Interviewer: The target is an AbrB/MazE/SpoVT family DNA-binding domain-containing protein from Bacteroidota.

Its sequence is: MKIRISGNSVRLRLSQSEVLHFVSQGLVSDECHFGNEKLTYQIAQYNGNEIVASLTGQTISVQVPENLAAHWDTDTRVGFDGRMANGLFILIEKDFQCLKPRPNEDESDLFPNPQAECGDHD

The starting minibinder is: GIIDKVKELAEKAEKAKDGYVEAILSVSKKELEALVKKYGPPNENIWYLIPGYNGALKIVPIKPGLYKLAVLEINPD

Structure prediction before any mutation:
């Protein structure tokens, strides 16, 4: 799962298996290790009305209403967003394959690029 | 037509620094029906795929007959 933070903004991108796991099990978690310390970032379904995010200790938690998450693994929604009262922008989206694959990334579990027509180009 | 406007916004989003564009415009009942049929219903927080483009559409109701069409590039970088 990819996380991007830019100013007062948090963006999560989920692979196909991660979207399926999030919908079916209600939680996807990942870690970044800084020697003996780690940052945890996770997305969870909850029984609420809004997309919210929090930082508790070394854990970034994004909570998504259950009704919004339902069927996201099989439908055509790219993703969804929310804004908190403090101005935090939250974007949760499917992670799509690049048209030009990056040499250092495994994209086999990413969503097919919507522009990935067979035709080569110009 | 309104579908062509969405495609224009998707092309502009590809050229925009932040991969984001929006337009506020009058949308007739017939045009809204076309948007809903092709993409999905108006909402505050859901992004729909724009087929054939590297972009997603959100249709935000402002008031009767007035909508914001927001397009965000699905950027693979």
């Amino acid at each position: 799962m990819k996380i991007r933070i830019s100013g007062n903004s948090v963006r999560l991108r989920l692979s196909q298996s991660e979207v399926l796991h999030f919908v079916s099990q209600g939680l996807v978690s990942d870690e970044c290790h800084f020697g003996n310390e780690k940052l945890t970032y996770q997305i969870a379904q909850y029984n609420g009305n809004e997309i919210v995010a929090s930082l508790t200790g070394q854990t970034i938690s994004v909570q998504v209403p259950e009704n919004l998450a339902a069927h996201w693994d099989t439908d055509t929604r790219v993703g969804f967003d929310g804004r908190m009262a403090n101005g935090l922008f939250i974007l949760i989206e499917k992670d799509f394959q690049c048209l030009k694959p990056r040499p250092n990334e495994d994209e086999s579990d990413l969503f097919p690029n919507p522009q990935a027509e067979c035709g080569d180009h110009d | 037509g309104i579908i062509d406007k969405v495609k224009e916004l998707a092309e502009k989003a590809e050229k925009a620094k932040d991969g984001y564009v929006e337009a506020i415009l009058s949308v007739s009942k017939k045009e809204l029906e076309a948007l809903v049929k092709k993409y999905g219903p108006p909402n505050e927080n859901i992004w729909y795929l724009i087929p054939g483009y590297n972009g997603a559409l959100k249709i935000v109701p402002i008031k009767p007959g007035l909508y914001k069409l927001a397009v965000l590039e699905i950027n693979p970088d």

Designer: Every structure and every effect on binding here is computed rather than measured.

Interviewer: How does the binder mutation G19K look for binding?

Designer: Promising: predicted binding improves. Neither glycine nor lysine at this loop position makes steady contact with the target. Elsewhere, binder N45 gains a hydrogen bond to the backbone of target D81, and binder N75 gains one to target D95, so the benefit may be indirect. This candidate becomes the current lead.

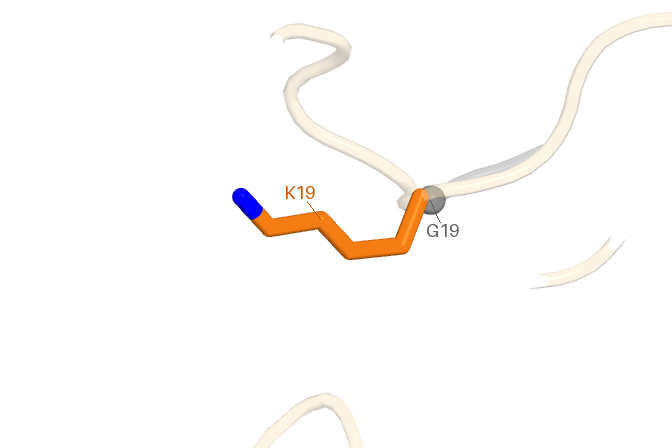
G19K, with the old residue gray and the new one orange; target residues, blue in close-ups, are too distant to appear here. Only one of the repeated predictions is pictured each time, with dashes for its possible hydrogen bonds; a bond that most other predictions lack is treated as absent in the text.

Interviewer: How does I46T with L49P fare against the current lead?

Designer: It is predicted to fare better, and both mutations are kept. In the binder's second strand, T46 still rests against target R77 but leaves L68. Binder P49 stays against target T76, V78 and P114, losing F96 and, since proline has no amide hydrogen, the backbone bond to T76. Hydrogen bonds to target Q115 and D81 also disappear elsewhere, so the contacts don't explain the gain.

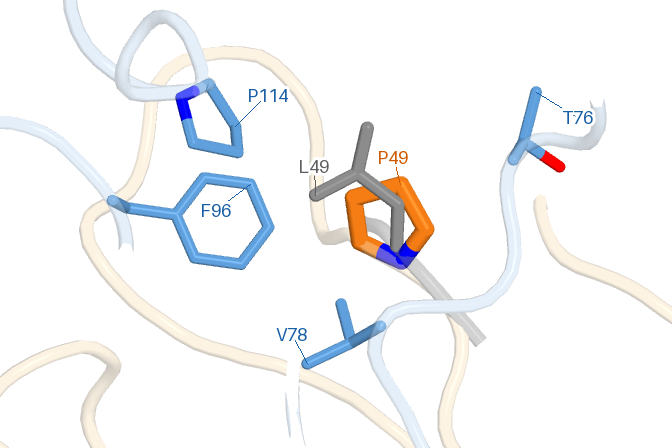
L49P beside target T76, V78, F96 and P114.

Interviewer: Is the candidate with Y48F, G52Q and D77E worth pursuing?

Designer: No, it is expected to bind worse. Binder F48 still lies against target R77, and in the binder's loops Q52 keeps the backbone hydrogen bond to target P114 and E77 the salt bridge to target R102. However, binder P49 loses contact with target T76, and binder N54 with target Q115. The fit may loosen, though no single mutation can be blamed.

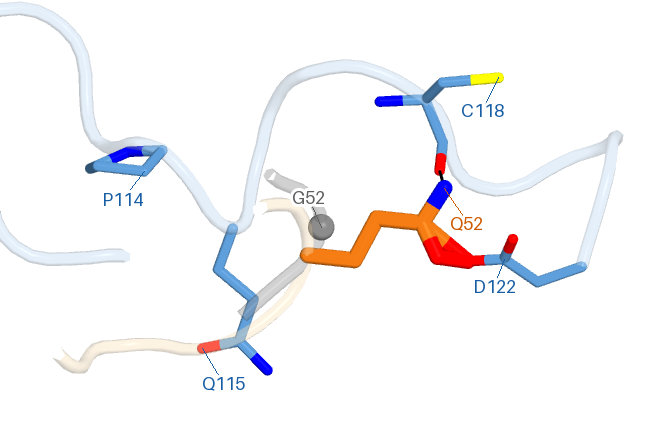
G52Q with target P114, Q115, C118 and D122.

Interviewer: Would W47F, Y48W and K58T together disrupt binding?

Designer: Yes, modelled binding is severely disrupted. Binder F47 keeps the backbone pairing with target V78 and G79, and binder W48 touches target T76 as well as R77. In the binder's third strand, though, T58 loses lysine's salt bridge to target D81. That is a plausible cause, which new contacts from binder D18 and Y20 don't appear to offset, but the aromatic swaps may contribute.

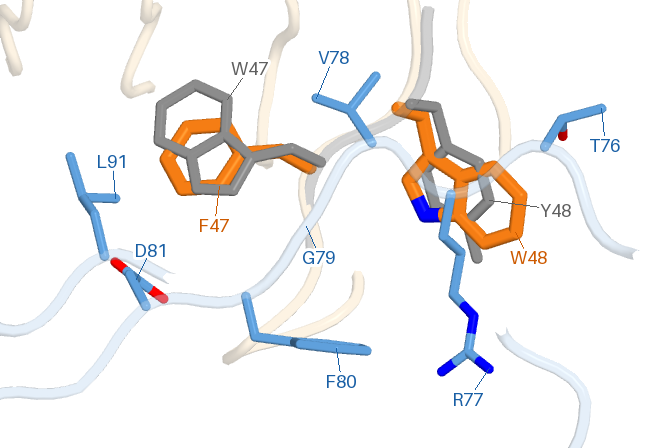
W47F and Y48W along target T76 through D81, with L91.

Interviewer: Is K58F alone worse at binding than the current lead?

Designer: Yes, far worse in the prediction. Phenylalanine cannot replace lysine's charge pairing with target D81, which suggests that the salt bridge matters. The modelled arrangement is too uncertain to say what the ring does instead.

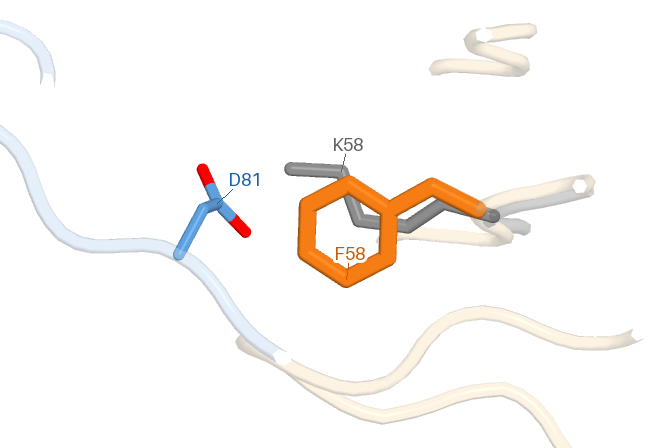
K58F with target D81.

Interviewer: What is the net effect of L72M?

Designer: A net gain in computed binding, so it joins the current lead. In the binder's fourth strand, both side chains sit against target L91. Binder W47 regains its hydrogen bond to target D81, while binder N75 gains bonds to target E93 and the K94 backbone. Flexible, unbranched methionine may let the surrounding interface settle while preserving the hydrophobic contact.

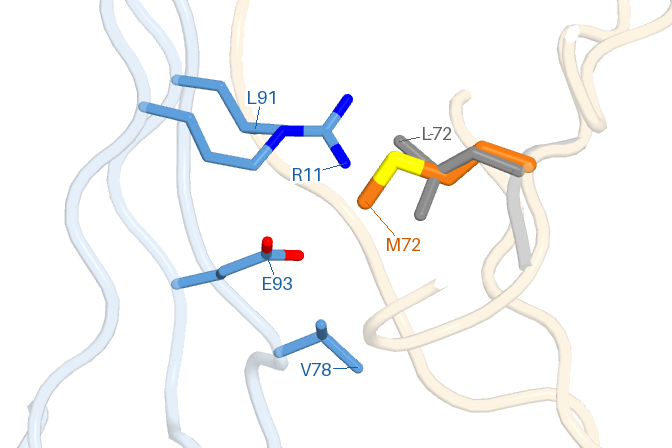
L72M among target R11, V78, L91 and E93.

Interviewer: How do K38P and G52A look together?

Designer: Very poor; predicted binding deteriorates sharply. Binder A52 loses glycine's backbone bond to target P114 and only grazes Q115 and C118, and binder N75 loses its bonds to target E93 and K94. Binder position 38 has no steady target contact either way, but proline could distort the second helix, where it sits. Either mutation could be responsible.

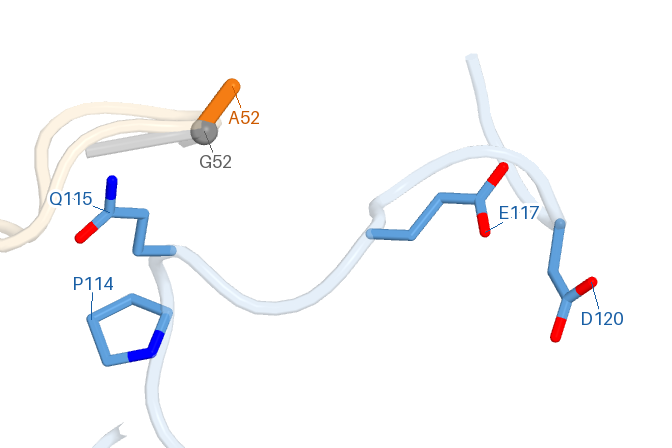
G52A near target P114, Q115, E117 and D120.

Interviewer: How does K38P fare when paired with N75H?

Designer: It fares worse in the prediction. Binder P38 again stays off the target. In its loop, binder N75 nestles against target R13 and F96 and hydrogen-bonds to E93 and the backbones of K94 and F96. Histidine trades all that for contact with target C98. Losing this network probably hurts, although the proline's share is unknown.

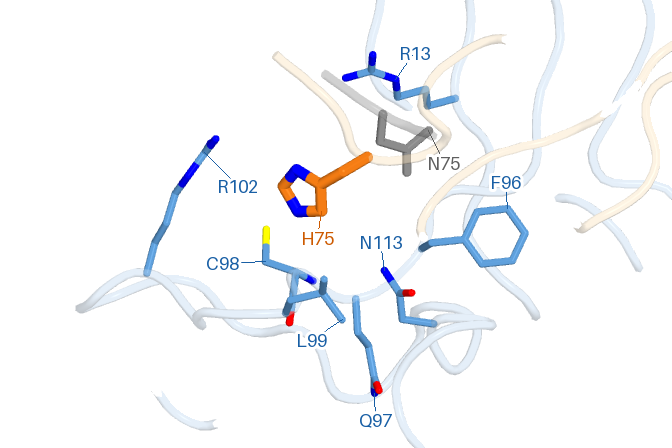
N75H with target residues including R13, F96 and C98.

Interviewer: Is A16D worth pursuing?

Designer: Not for binding, which is predicted to stay about the same. Neither alanine nor aspartate at this binder loop position engages the target steadily, so the new charge has no evident partner there. The current lead keeps alanine.

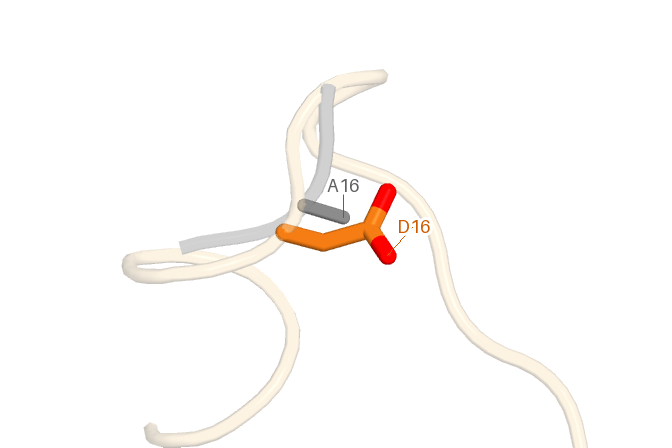
A16D, with no target residue near enough to draw.

Interviewer: Would N75Y disrupt binding?

Designer: Yes, computed binding falls steeply. Tyrosine merely brushes target N113, giving up asparagine's contacts with target R13, E93, K94 and F96. Next door, the backbone of binder P76 loses its hydrogen bonds to target R4 and R13. As a lone mutation, this is good evidence that the site suits a small polar amide better than a bulky ring.

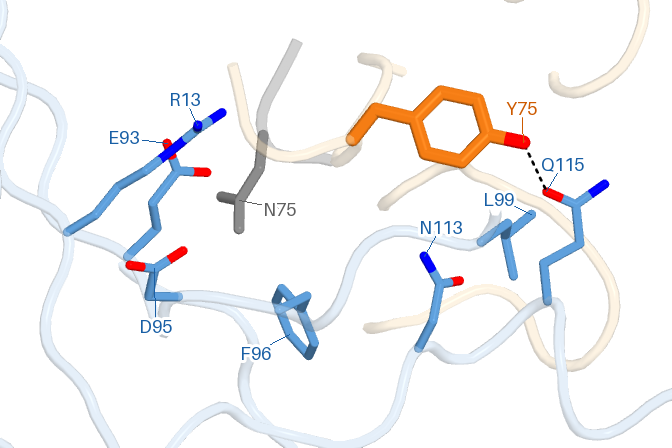
N75Y with target residues including R13, E93, F96 and N113.

Interviewer: Is the candidate with K7R, P51E and Y53E worse than the current lead?

Designer: Yes, its expected binding is worse. Position 7, in the binder's first helix, has no steady target contact before or after, and binder E51 loses proline's faint touch on target P114. Binder E53 loses the backbone bond to target Q115, and neighbouring G52 loses its own to target P114. The glutamates may unsettle this loop, though neither is tested alone.

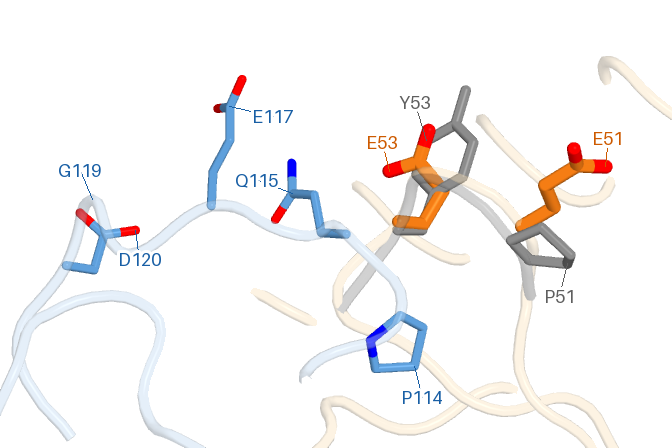
Y53E and P51E near target P114, Q115, E117 and D120.

Interviewer: What is the net effect of P49Y with N75H?

Designer: A large net loss in predicted binding. Binder Y49 keeps proline's contacts with target T76, V78 and P114 and restores the backbone bond to T76. Of asparagine's partners, however, binder H75 holds only target F96, and binder I74 comes away from target V78. This fits a need for asparagine at 75, without clearing the tyrosine.

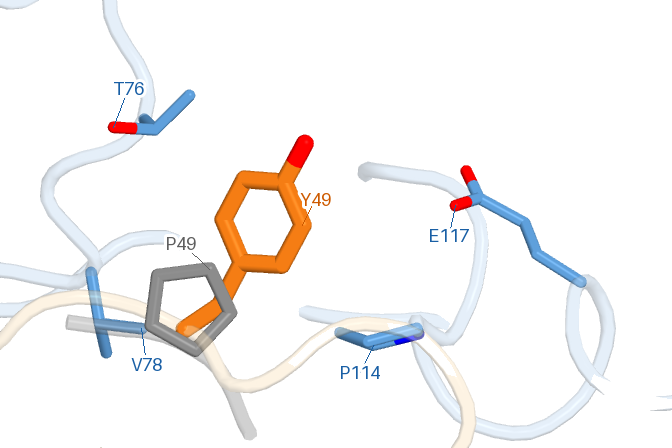
P49Y beside target T76, V78, P114 and E117.

Interviewer: How does the combination of K58N, M72Y and I74F look?

Designer: Poor; modelled binding deteriorates greatly. Binder Y72 keeps contact with target L91 and adds a hydrogen bond to E93, while binder F74, in a loop, covers target V78, F96 and P114 as isoleucine does. Neutral N58 on the binder loses the salt bridge to target D81. That loss is again a likely cause, although the larger rings may also disturb the fit.

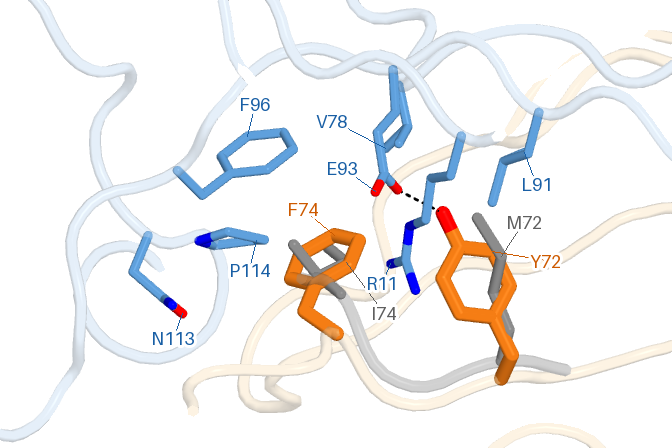
I74F and M72Y among target V78, L91, E93, F96 and P114.

Interviewer: How does a candidate with G52I, Y53L and A56V fare?

Designer: It is predicted to fare far worse. Binder V56, in the third strand, still meets target V78. Binder I52 and L53 lose the backbone bonds to target P114 and Q115 and only skim that segment. Glycine allows backbone shapes that branched isoleucine resists, which might explain the loss, but these effects aren't separated.

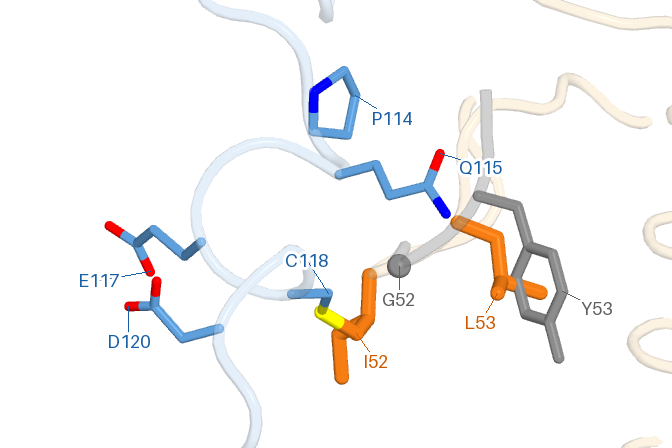
G52I and Y53L near target P114, Q115, E117, C118 and D120.

Interviewer: Are K17P, L25V and E44K worth pursuing together?

Designer: Yes, this candidate is expected to bind better, and all three are kept. In a binder loop, E44 hardly reaches the like-charged target D81, whereas K44 forms a salt bridge with target E50. Binder positions 17, in a loop, and 25, in the first strand, make no steady target contact before or after. The new charge pair is the visible explanation, but its contribution isn't isolated.

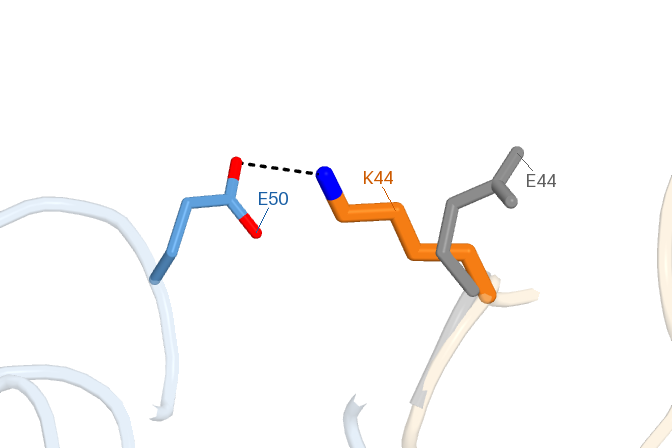
E44K with target E50.

Interviewer: Would K44S, P51F and G52H disrupt binding?

Designer: Yes, computed binding weakens. Binder S44 gives up the salt bridge to target E50, and binder P76 loses its backbone bond to target R4. Binder F51 makes fuller contact with target P114, while binder H52 keeps the backbone bond to that proline and reaches target D122. The added packing seems not to repay the lost polar contacts, and the current lead stands.

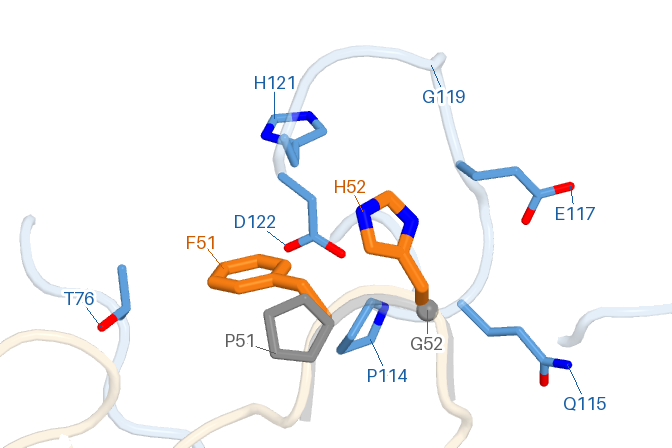
G52H and P51F with target residues including P114, Q115 and D122.

Interviewer: Which design is best overall?

Designer: The one carrying K17P, G19K, L25V, E44K, I46T, L49P and L72M. It is predicted to bind far better than the start, with a confidently modelled interface.

Its sequence is: GIIDKVKELAEKAEKAPDKYVEAIVSVSKKELEALVKKYGPPNKNTWYPIPGYNGALKIVPIKPGLYKLAVMEINPD

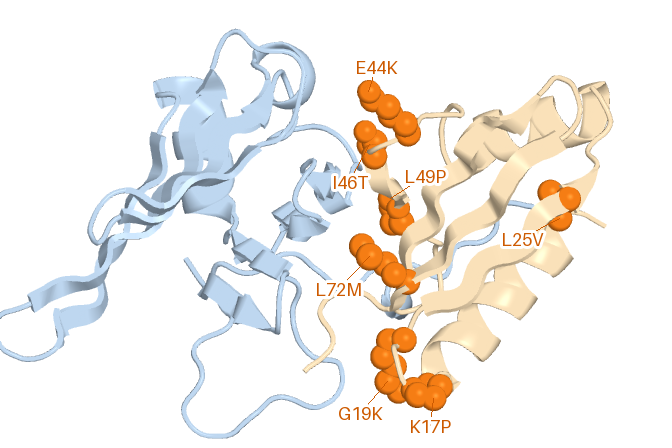
The final complex, with the target pale blue, the binder pale orange and the side chains that differ from the start as orange spheres.

Interviewer: What does this target want from a binder?

Designer: The predictions favor backbone pairing, from binder N45 and W47 to target V78, G79 and D81, and from binder G52 and Y53 to target P114 and Q115. Hydrophobic side chains accompany it: binder P49, A56 and I74 around target V78, and methionine at binder 72 against target L91. They also favor lysine at binder 58 for target D81, probably lysine at 44 for target E50, and asparagine at 75 for target E93, K94 and F96, with binder P76 and D77 holding nearby target arginines.

They argue against removing the charge at binder 58 or putting a ring at 75. Glycine at 52 and lysine at 38 look safest left alone, although their replacements come only alongside other mutations. Extra bulk that adds contacts is not favored when the same candidate gives up a salt bridge or these hydrogen bonds.